A phenylalanine on a loop, with hydrophobic strands and a scatter of charged side chains nearby, marks this site on the target, platelet-activating factor acetylhydrolase IB subunit alpha1.

Target sequence: MMPLCPHTSCPQIWRELFSPLHALNFGIGGDSTQHVLWRLENGELEHIRPKIVVVWVGTNNHGHTAEQVTGGIKAIVQLVNERQPQARVVVLGLLPRGQHPNPLREKNRRVNELVRAALAGHPRAHFLDADPGFVHSDGTISHHDMYDYLHLSRLGYTPVCRALHSLLLRLLTQDQGQGGAPLPEPSP

The 63-residue minibinder has a leading loop, a short strand and two helices.

Starting design: MSFIFLIILILDKKNDEENRKEKKKVYLKLLKIYKKKAKETGNKIYKKAYKEIKKQFIFEFKP

Structure prediction before any mutation:
């Protein structure tokens, strides 16, 4: 009996790219920045010592401005930095949505601009725009990439997950290549 | 709805068996937390969180 796909249209992508990195997936469809912040405050960070935390949130912040969504993402990054100072944070950019041009595409683009600027120069937080070009030259998104013009198909997930995986490998290699530095020890 | 994607990498364990045991412990703790919150609040968001984390647990730890 085959297991259910946990977070993508194709469980093979997870097993190929992220399971070998010993990834934990706490993704919950429909969550806003406030829901993610609550979960991080209420258990998701308390019994683990992650090397990297990946955050992909904001598409579901209905009724919020781009500035409000950005503020929520920044609060999440700050919380992770405070609770897990050894961890790097990767923030994935929001994707375009809708079959045709619409204001939510513009809002998501603005969030990405604001978050990229907010993380610029941050020593342990990284912004990744993993959009492979889902909006075509005629302004449309294909249902082959997003089956309802919002949720990714397996084909749509592939380039996004590969871009994320490439960044994760680079960051993990950077941390392993730092020879000779002593680990920080807490002082009473 | 877009999926929210929170990935935490646990790489300090000696081998894959130890990493697998640690992942299982984390999922079990989260399942308890979300079940408790769902009962305390009646909020469908916590029921959804429990169901999604349980699907991930089954995917990772059942044949």

All structures and binding effects here are computed, not measured. Each step makes one or more swaps in the best design so far.

## Step 1: Both helices

Binder Lys37, in the first helix, has no lasting contact, while Glu60, in the second, hydrogen-bonds to target Trp14. What does K37V+E60T do?

Predicted binding is weaker, so the starting design stays. Thr60 bonds to target His7 instead, and Val37 remains unengaged. Losing the Trp14 bond may be the cost.

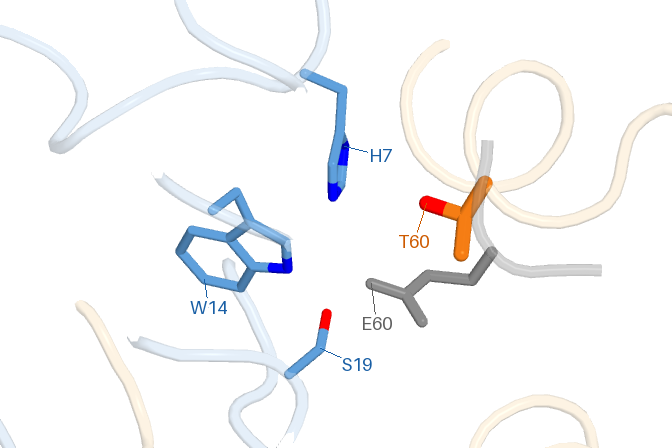
E60T, with the old side chain gray, the new one orange, and target His7, Trp14 and Ser19 blue. Throughout, dashed lines are the polar contacts of just the one model drawn; the discussion ignores those that don't recur across predictions.

## Step 2: A loop histidine

In the binder's leading loop, Ile4 rests on target Asp31 and Val57. How does I4H fare?

Predicted affinity is higher, and the swap is kept. His4 only grazes target Trp56 and Tyr157, but binder Leu6 and Ile7 gain backbone bonds to target Trp56 and Phe26, respectively. The benefit probably lies in this altered strand pairing, or register.

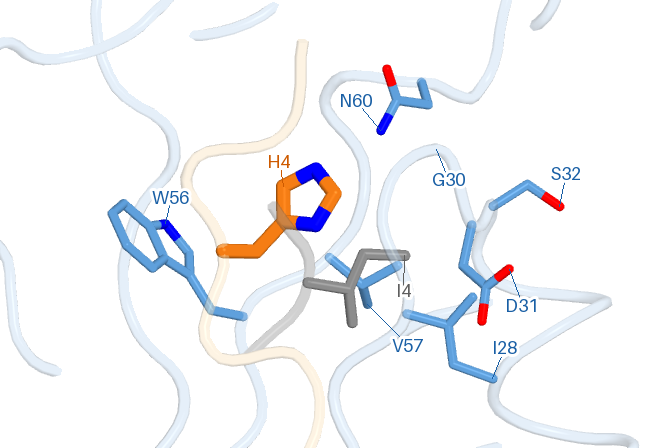
I4H near target Asp31, Trp56 and Val57.

## Step 3: Neighboring charges

On the binder's second helix, Lys55 is unengaged, while Gln56 touches target Asn25 and bonds to the Gly27 backbone. What follows from K55R+Q56E?

The design is predicted to bind far more weakly and is dropped. Both new residues reach target His7, the pose shifts, and the backbone bonds gained in step 2 disappear, which may explain the decline.

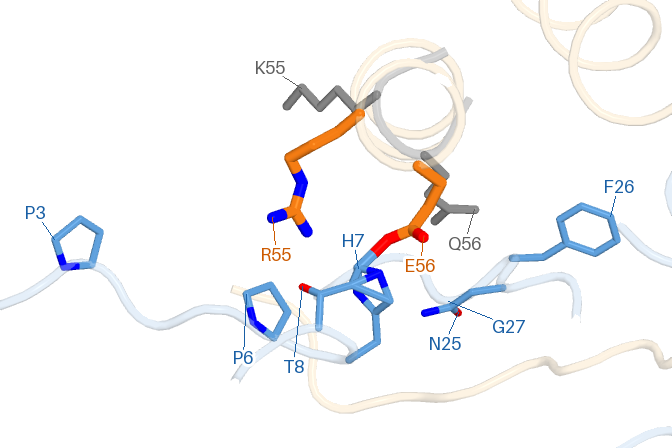
K55R+Q56E beside target His7, Asn25 and Gly27.

## Step 4: Loop and helices

Binder Phe3 nestles among target Trp56, Leu95, Leu150 and Tyr157. On the binder's helices, Leu30 touches target Phe26, Gly43 and Glu44, Lys55 is free, and Glu60 bonds to target Trp14. What about F3L+L30M+K55L+E60Q?

Predicted affinity is much lower, so none is kept. Met30 holds the same partners and Leu55 stays free, but Leu3 and Gln60 merely brush the target as the binder moves. Losing the aromatic ring is one plausible cause.

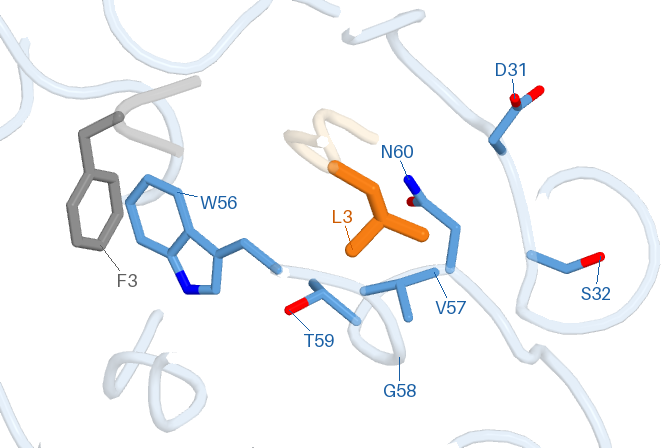
F3L near target Asp31, Trp56 and Asn60, with the old binder laid onto the new pose.

## Step 5: A ring on the strand

Binder Leu9 now occupies a pocket formed by target Phe26, Ile48, Pro50 and Val53. What does L9F do?

By the model, the variant is less likely to bind, and leucine stays. Phe9 additionally reaches target Leu40, Glu44 and Leu45, so the contacts do not explain the result.

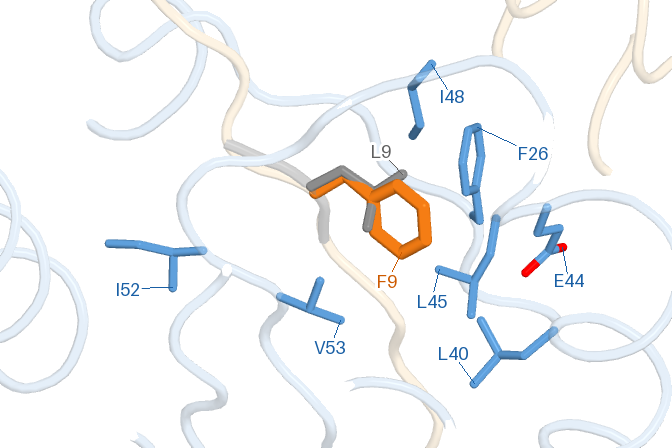
L9F among target Phe26, Leu40, Leu45 and Ile48.

## Step 6: Along the helices

Binder Glu22 bonds to target His22, and Gln56 to the target's Gly27 backbone. Binder Ile58 is free, while Phe59 lies against target Pro11, Trp14 and Arg15. How does E22Q+Q56R+I58V+F59H turn out?

Predicted binding is far weaker, and the set is discarded. Arg56 keeps the backbone bond, but Gln22 turns to target Ile48 and His59 only skims target Leu4. Giving up the phenylalanine's packing and the His22 bond probably contributes.

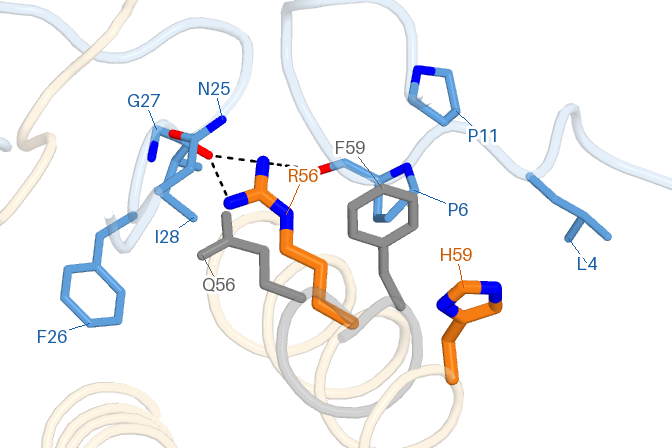
Q56R+F59H near target Leu4, Pro11 and Gly27.

## Step 7: Loop, strand and helix

Binder Leu6 touches target Gly27, Ile28 and Asp31, Leu9 sits in the pocket, and Tyr34 bonds to target Glu44. What comes of L6Q+L9F+Y34K?

The swaps are predicted to destabilize the complex and are dropped. Gln6 bonds to the target's Ile28 and Asp31 backbone, Phe9 stays in the pocket, and Lys34 forms a salt bridge with Glu44. Packing lost elsewhere, including binder Phe3 on target Tyr157, may outweigh these gains.

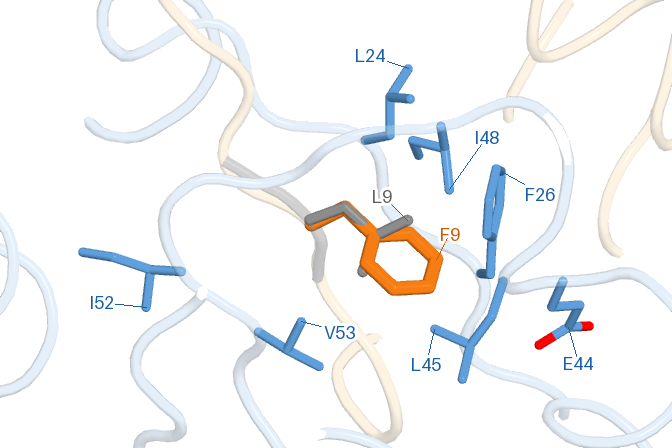
L9F beside target Phe26, Leu45 and Val53.

## Step 8: Reshaping hydrophobic residues

On the binder's strand, Ile8 meets target Trp14 and Val54. On its helices, Val26 touches target Leu24 and Ile48, Leu30 target Phe26, Gly43 and Glu44, and Ile45 target Trp38. What does I8F+V26I+L30V+I45Y do?

This design is predicted to bind more tightly and becomes the best so far. The register shifts, putting Phe8 in the target's Phe26 pocket, while Tyr45 hydrogen-bonds to target Asp31 and Arg39. Ile26 and Val30 keep similar partners. Either new ring could contribute, but neither is tested alone.

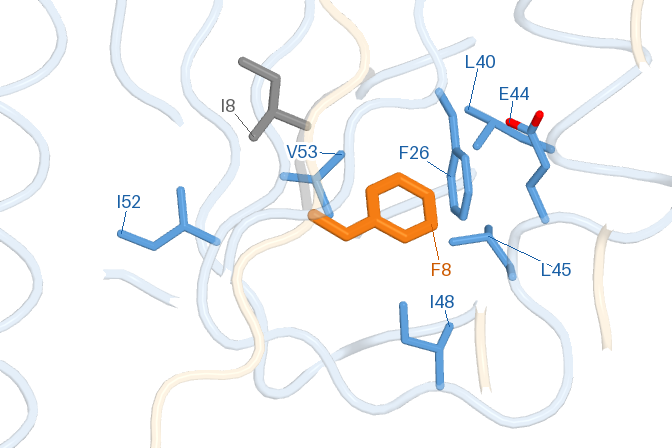
I8F among target Phe26, Leu40, Ile48 and Val53.

## Step 9: Positions 6 and 59

Binder Leu6 now rests on target Phe26, Val36 and Leu40, and Phe59 still covers target Pro11, Trp14 and Arg15. How does L6Y+F59Q fare?

Predicted affinity is lower, and neither swap stays. The pose changes, with Tyr6 against target Gly27 and Gln59 retaining only Pro11. Reduced hydrophobic packing is a likely reason.

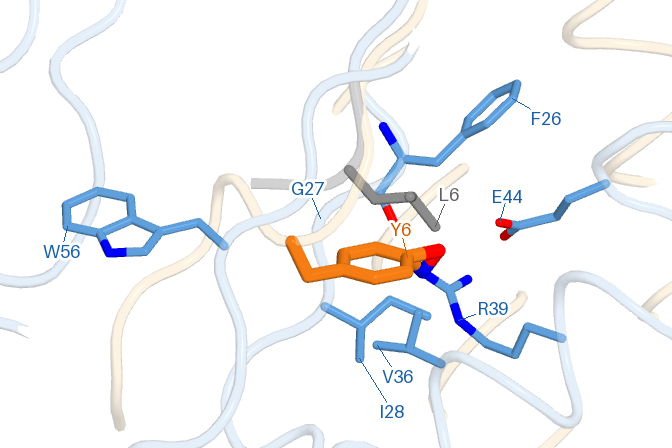
L6Y near target Phe26, Gly27 and Trp56.

## Step 10: Similar side chains

Binder Phe3 lies among target Trp56, Leu95 and Tyr157, Leu6 against target Phe26, Val36 and Leu40, and second-helix Ile53 against target Phe26 and Ile28. What about F3W+L6I+I53L?

The model finds this design less likely to bind, so it is set aside. Trp3 loses Tyr157, Leu53 loses Ile28, and Ile6 gives up a backbone bond and only grazes target Val54. Shape appears to matter even when the chemistry is similar.

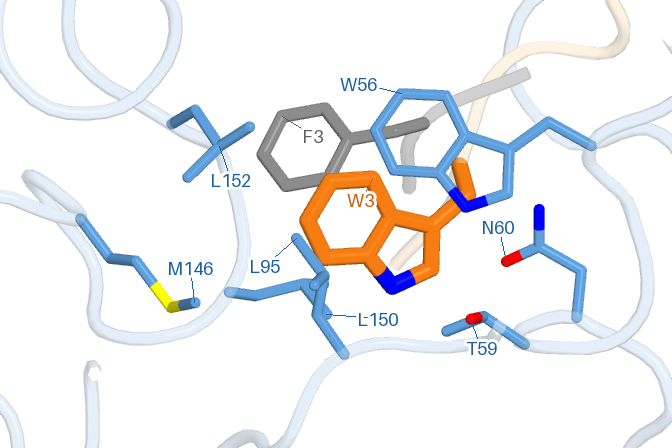
F3W among target Trp56, Leu95, Met146 and Leu150.

## Step 11: An amide and two rings

Binder Leu6 pairs with the backbone of target Phe26, Leu9 now touches target Leu21, Ala23, Ile52 and Leu168, and Gln56 meets target Asn25. What does L6N+L9F+Q56Y do?

Predicted binding is stronger, and all three carry forward. The register moves again: Asn6 bonds to the target backbone at Ile28 and Trp56, Phe9 takes the Phe26 pocket, and Tyr56 lies along target Asn25 to Gly27. Binder Phe3 relocates to target Pro11 and Trp14. Unlike in steps 5 and 7, Phe9 is accompanied by Asn6, Phe8 and Tyr56, so its value may depend on context.

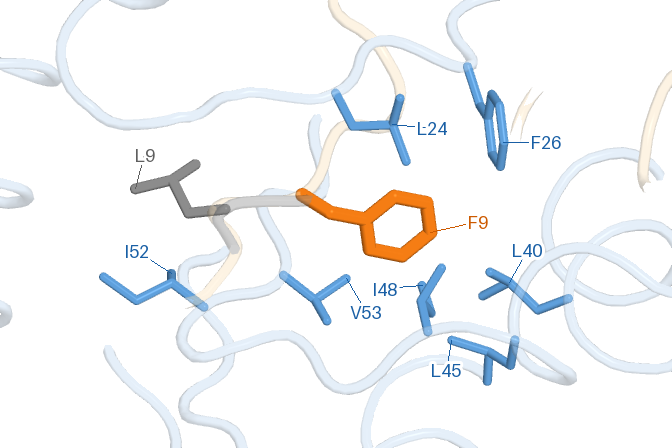
L9F among target Leu24, Phe26, Leu40 and Ile48.

## Step 12: Helical contacts

Binder Glu22 and Lys23 both contact target His22, Lys29 touches target His47, and Tyr46 target Trp38. What follows from E22P+K23R+K29R+Y46W?

Together they are predicted to destabilize the complex, and none is kept. Arg23 preserves its contacts, Arg29 adds bonds to the target backbone, and Trp46 also reaches target Arg39. Pro22, however, loses the His22 bond and may distort the first helix, since proline lacks a backbone amide hydrogen.

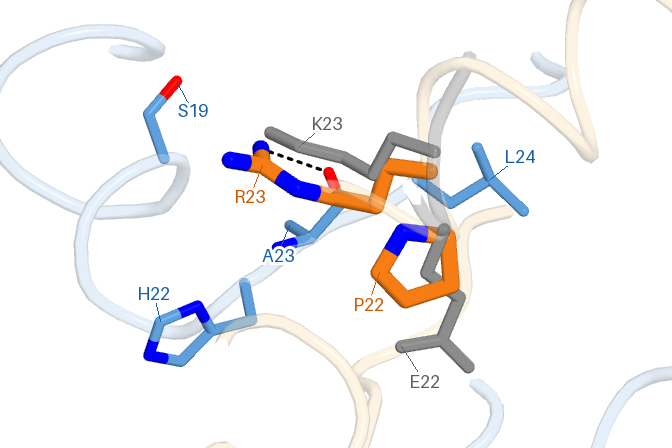
E22P+K23R beside target His22, Ala23 and Leu24.

## Step 13: Second helix and tail

Binder Glu52 leans on target Ile28, and the terminal Pro63 has no regular partner. How does E52Q+P63G turn out?

Predicted affinity is about the same, and the best design so far stands. Gln52 still touches Ile28 and Gly63 stays free, suggesting that this contact needs no charge.

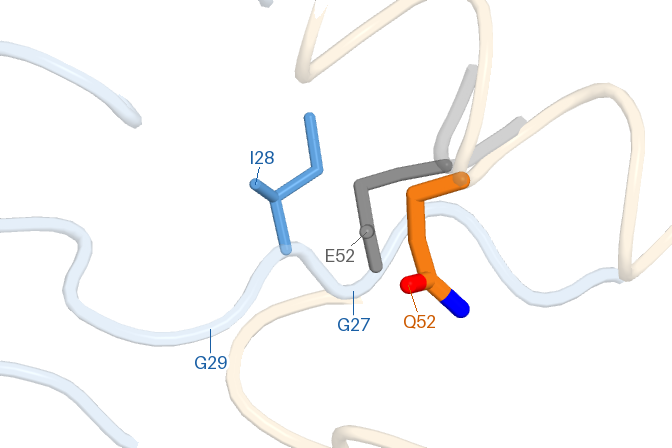
E52Q near target Gly27, Ile28 and Gly29.

## Step 14: Strand and helical aromatics

On the binder's strand, Ile10 contacts target Leu21, Ala23, Ile52, Leu168 and Leu172. Binder Tyr34 bonds to target Glu44, Tyr56 bonds to target Gly27, and Phe59 touches target Pro11 and Arg15. What does I10Q+Y34E+Y56L+F59V do?

The variant is predicted to bind more weakly and is dropped. Gln10 covers less of the hydrophobic patch, Glu34 sits near the like-charged Glu44, Leu56 loses the Gly27 bond, and Val59 disengages. Any of these could contribute.

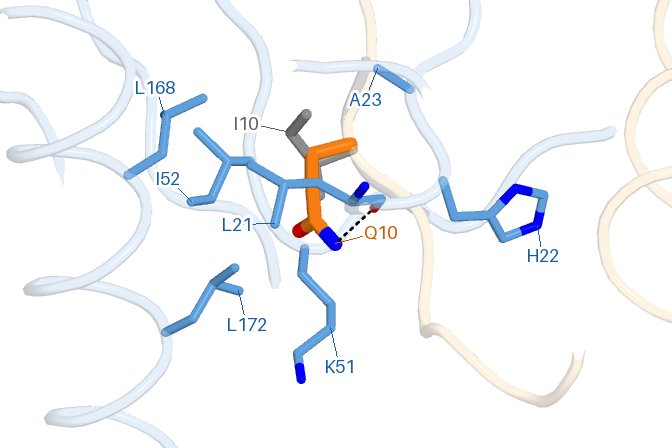
I10Q among target Leu21, Ile52, Leu168 and Leu172.

## Step 15: The amino terminus

Binder Met1 just brushes target His7, Thr8 and Pro11. What comes of M1L?

Predicted binding is essentially unchanged, so methionine stays. Leu1 settles on Pro11, a contact probably too peripheral to matter.

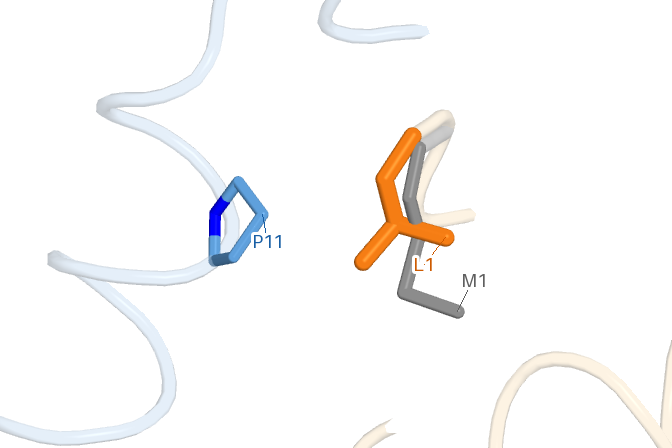
M1L beside target Pro11.

## Step 16: Loop and first helix

Binder Asn6 bonds to the target backbone at Ile28 and Trp56, while binder Asn19 and Glu22 contact target His22. How does N6D+N19L+E22W fare?

By the model, the design is far less likely to bind, and it is discarded. In a shifted pose, Asp6 forms a salt bridge with target Arg39 but lies close to target Asp31. Leu19 and Trp22 leave His22 for target His47 and Ile48. Charge repulsion and the lost His22 contacts are both plausible causes.

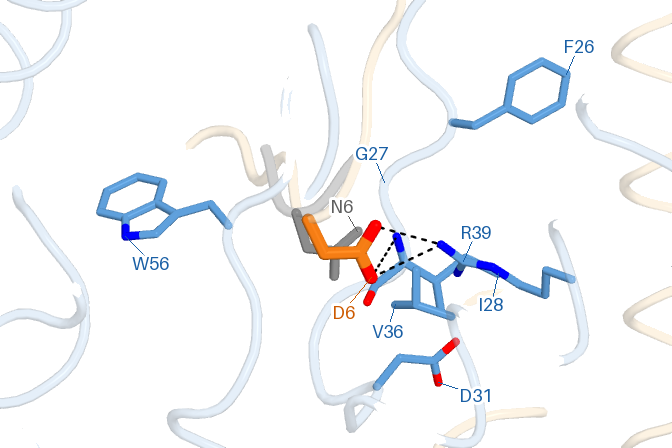
N6D near target Ile28, Asp31 and Arg39.

## Step 17: Strand and second helix

Binder Ile7 sits against target Phe26, Val36, Leu40 and Val53, Ile53 against target Phe26, and Phe59 against target Pro11 and Arg15. What about I7R+I53L+F59M?

Predicted affinity is much lower, and nothing is kept. Arg7 forms a salt bridge with target Glu44, but brings charge into a hydrophobic patch near target Arg39, which is probably costly. Leu53 adds target Ile28, while Met59 loses contact.

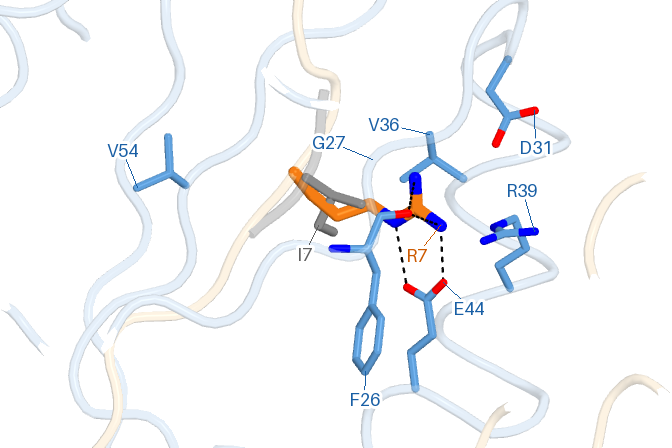
I7R among target Phe26, Val36, Arg39 and Glu44.

## Step 18: Strand and first helix

Binder Ile7 occupies that same hydrophobic patch, and Lys29 rests on target His47. What does I7L+K29R do?

The pair is predicted to stabilize the complex and is kept. Leu7 retains the backbone pairing and its contacts with target Phe26, Val36 and Leu40, while Arg29 bonds to the backbone of target Gly43 and Glu46. Those bonds may help, although they also form in the discarded step 12, and neither swap is tested alone.

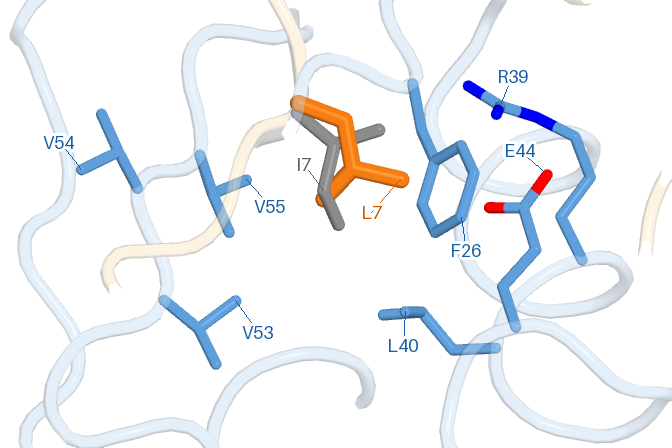
I7L near target Phe26, Leu40 and Val53.

## What the predictions favor

The best design overall comes from step 18. It carries I4H+L6N+I7L+I8F+L9F+V26I+K29R+L30V+I45Y+Q56Y and is predicted to bind far more tightly than the start, with a confidently modelled interface.

Final design: MSFHFNLFFILDKKNDEENRKEKKKIYLRVLKIYKKKAKETGNKYYKKAYKEIKKYFIFEFKP

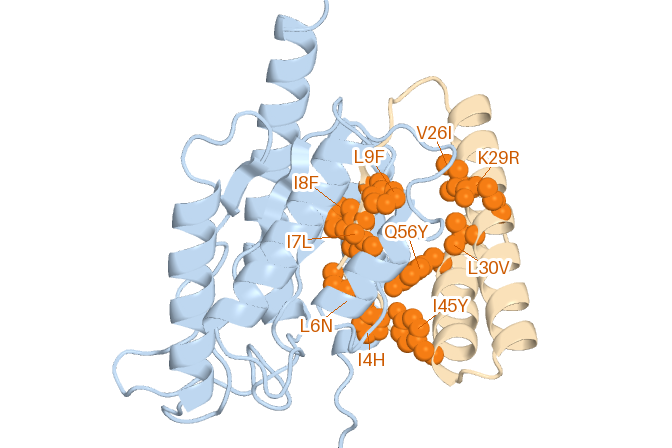
The final complex, with the target pale blue, the binder pale orange and the changed side chains as orange spheres.

The predictions favor a hydrophobic binder strand that pairs its backbone with the target on both sides, around target Phe26 and Val54. Binder Leu7 and Phe9 face target Phe26 and Leu40, Phe8 meets target Trp14 and Phe18, and Ile10 covers target Leu21 and Ile52. The leading loop suits histidine at 4, the only swap predicted to help on its own, and a small neutral amide at 6.

Around this core, the favored binder has aromatic rings at 3 and 59 against target Pro11, tyrosines at 34, 45 and 56 that both pack and hydrogen-bond, arginine at 29 reaching the target backbone, and polar residues at 19 and 22 beside target His22.

The predictions argue against charge at binder positions 6 and 7, an acid at 34, proline in the first helix and removal of the ring at 3 or 59, though these lessons all come from combined swaps. Because the strand can change register, each side chain is best judged alongside its neighbors, and added contacts alone do not ensure stronger predicted binding.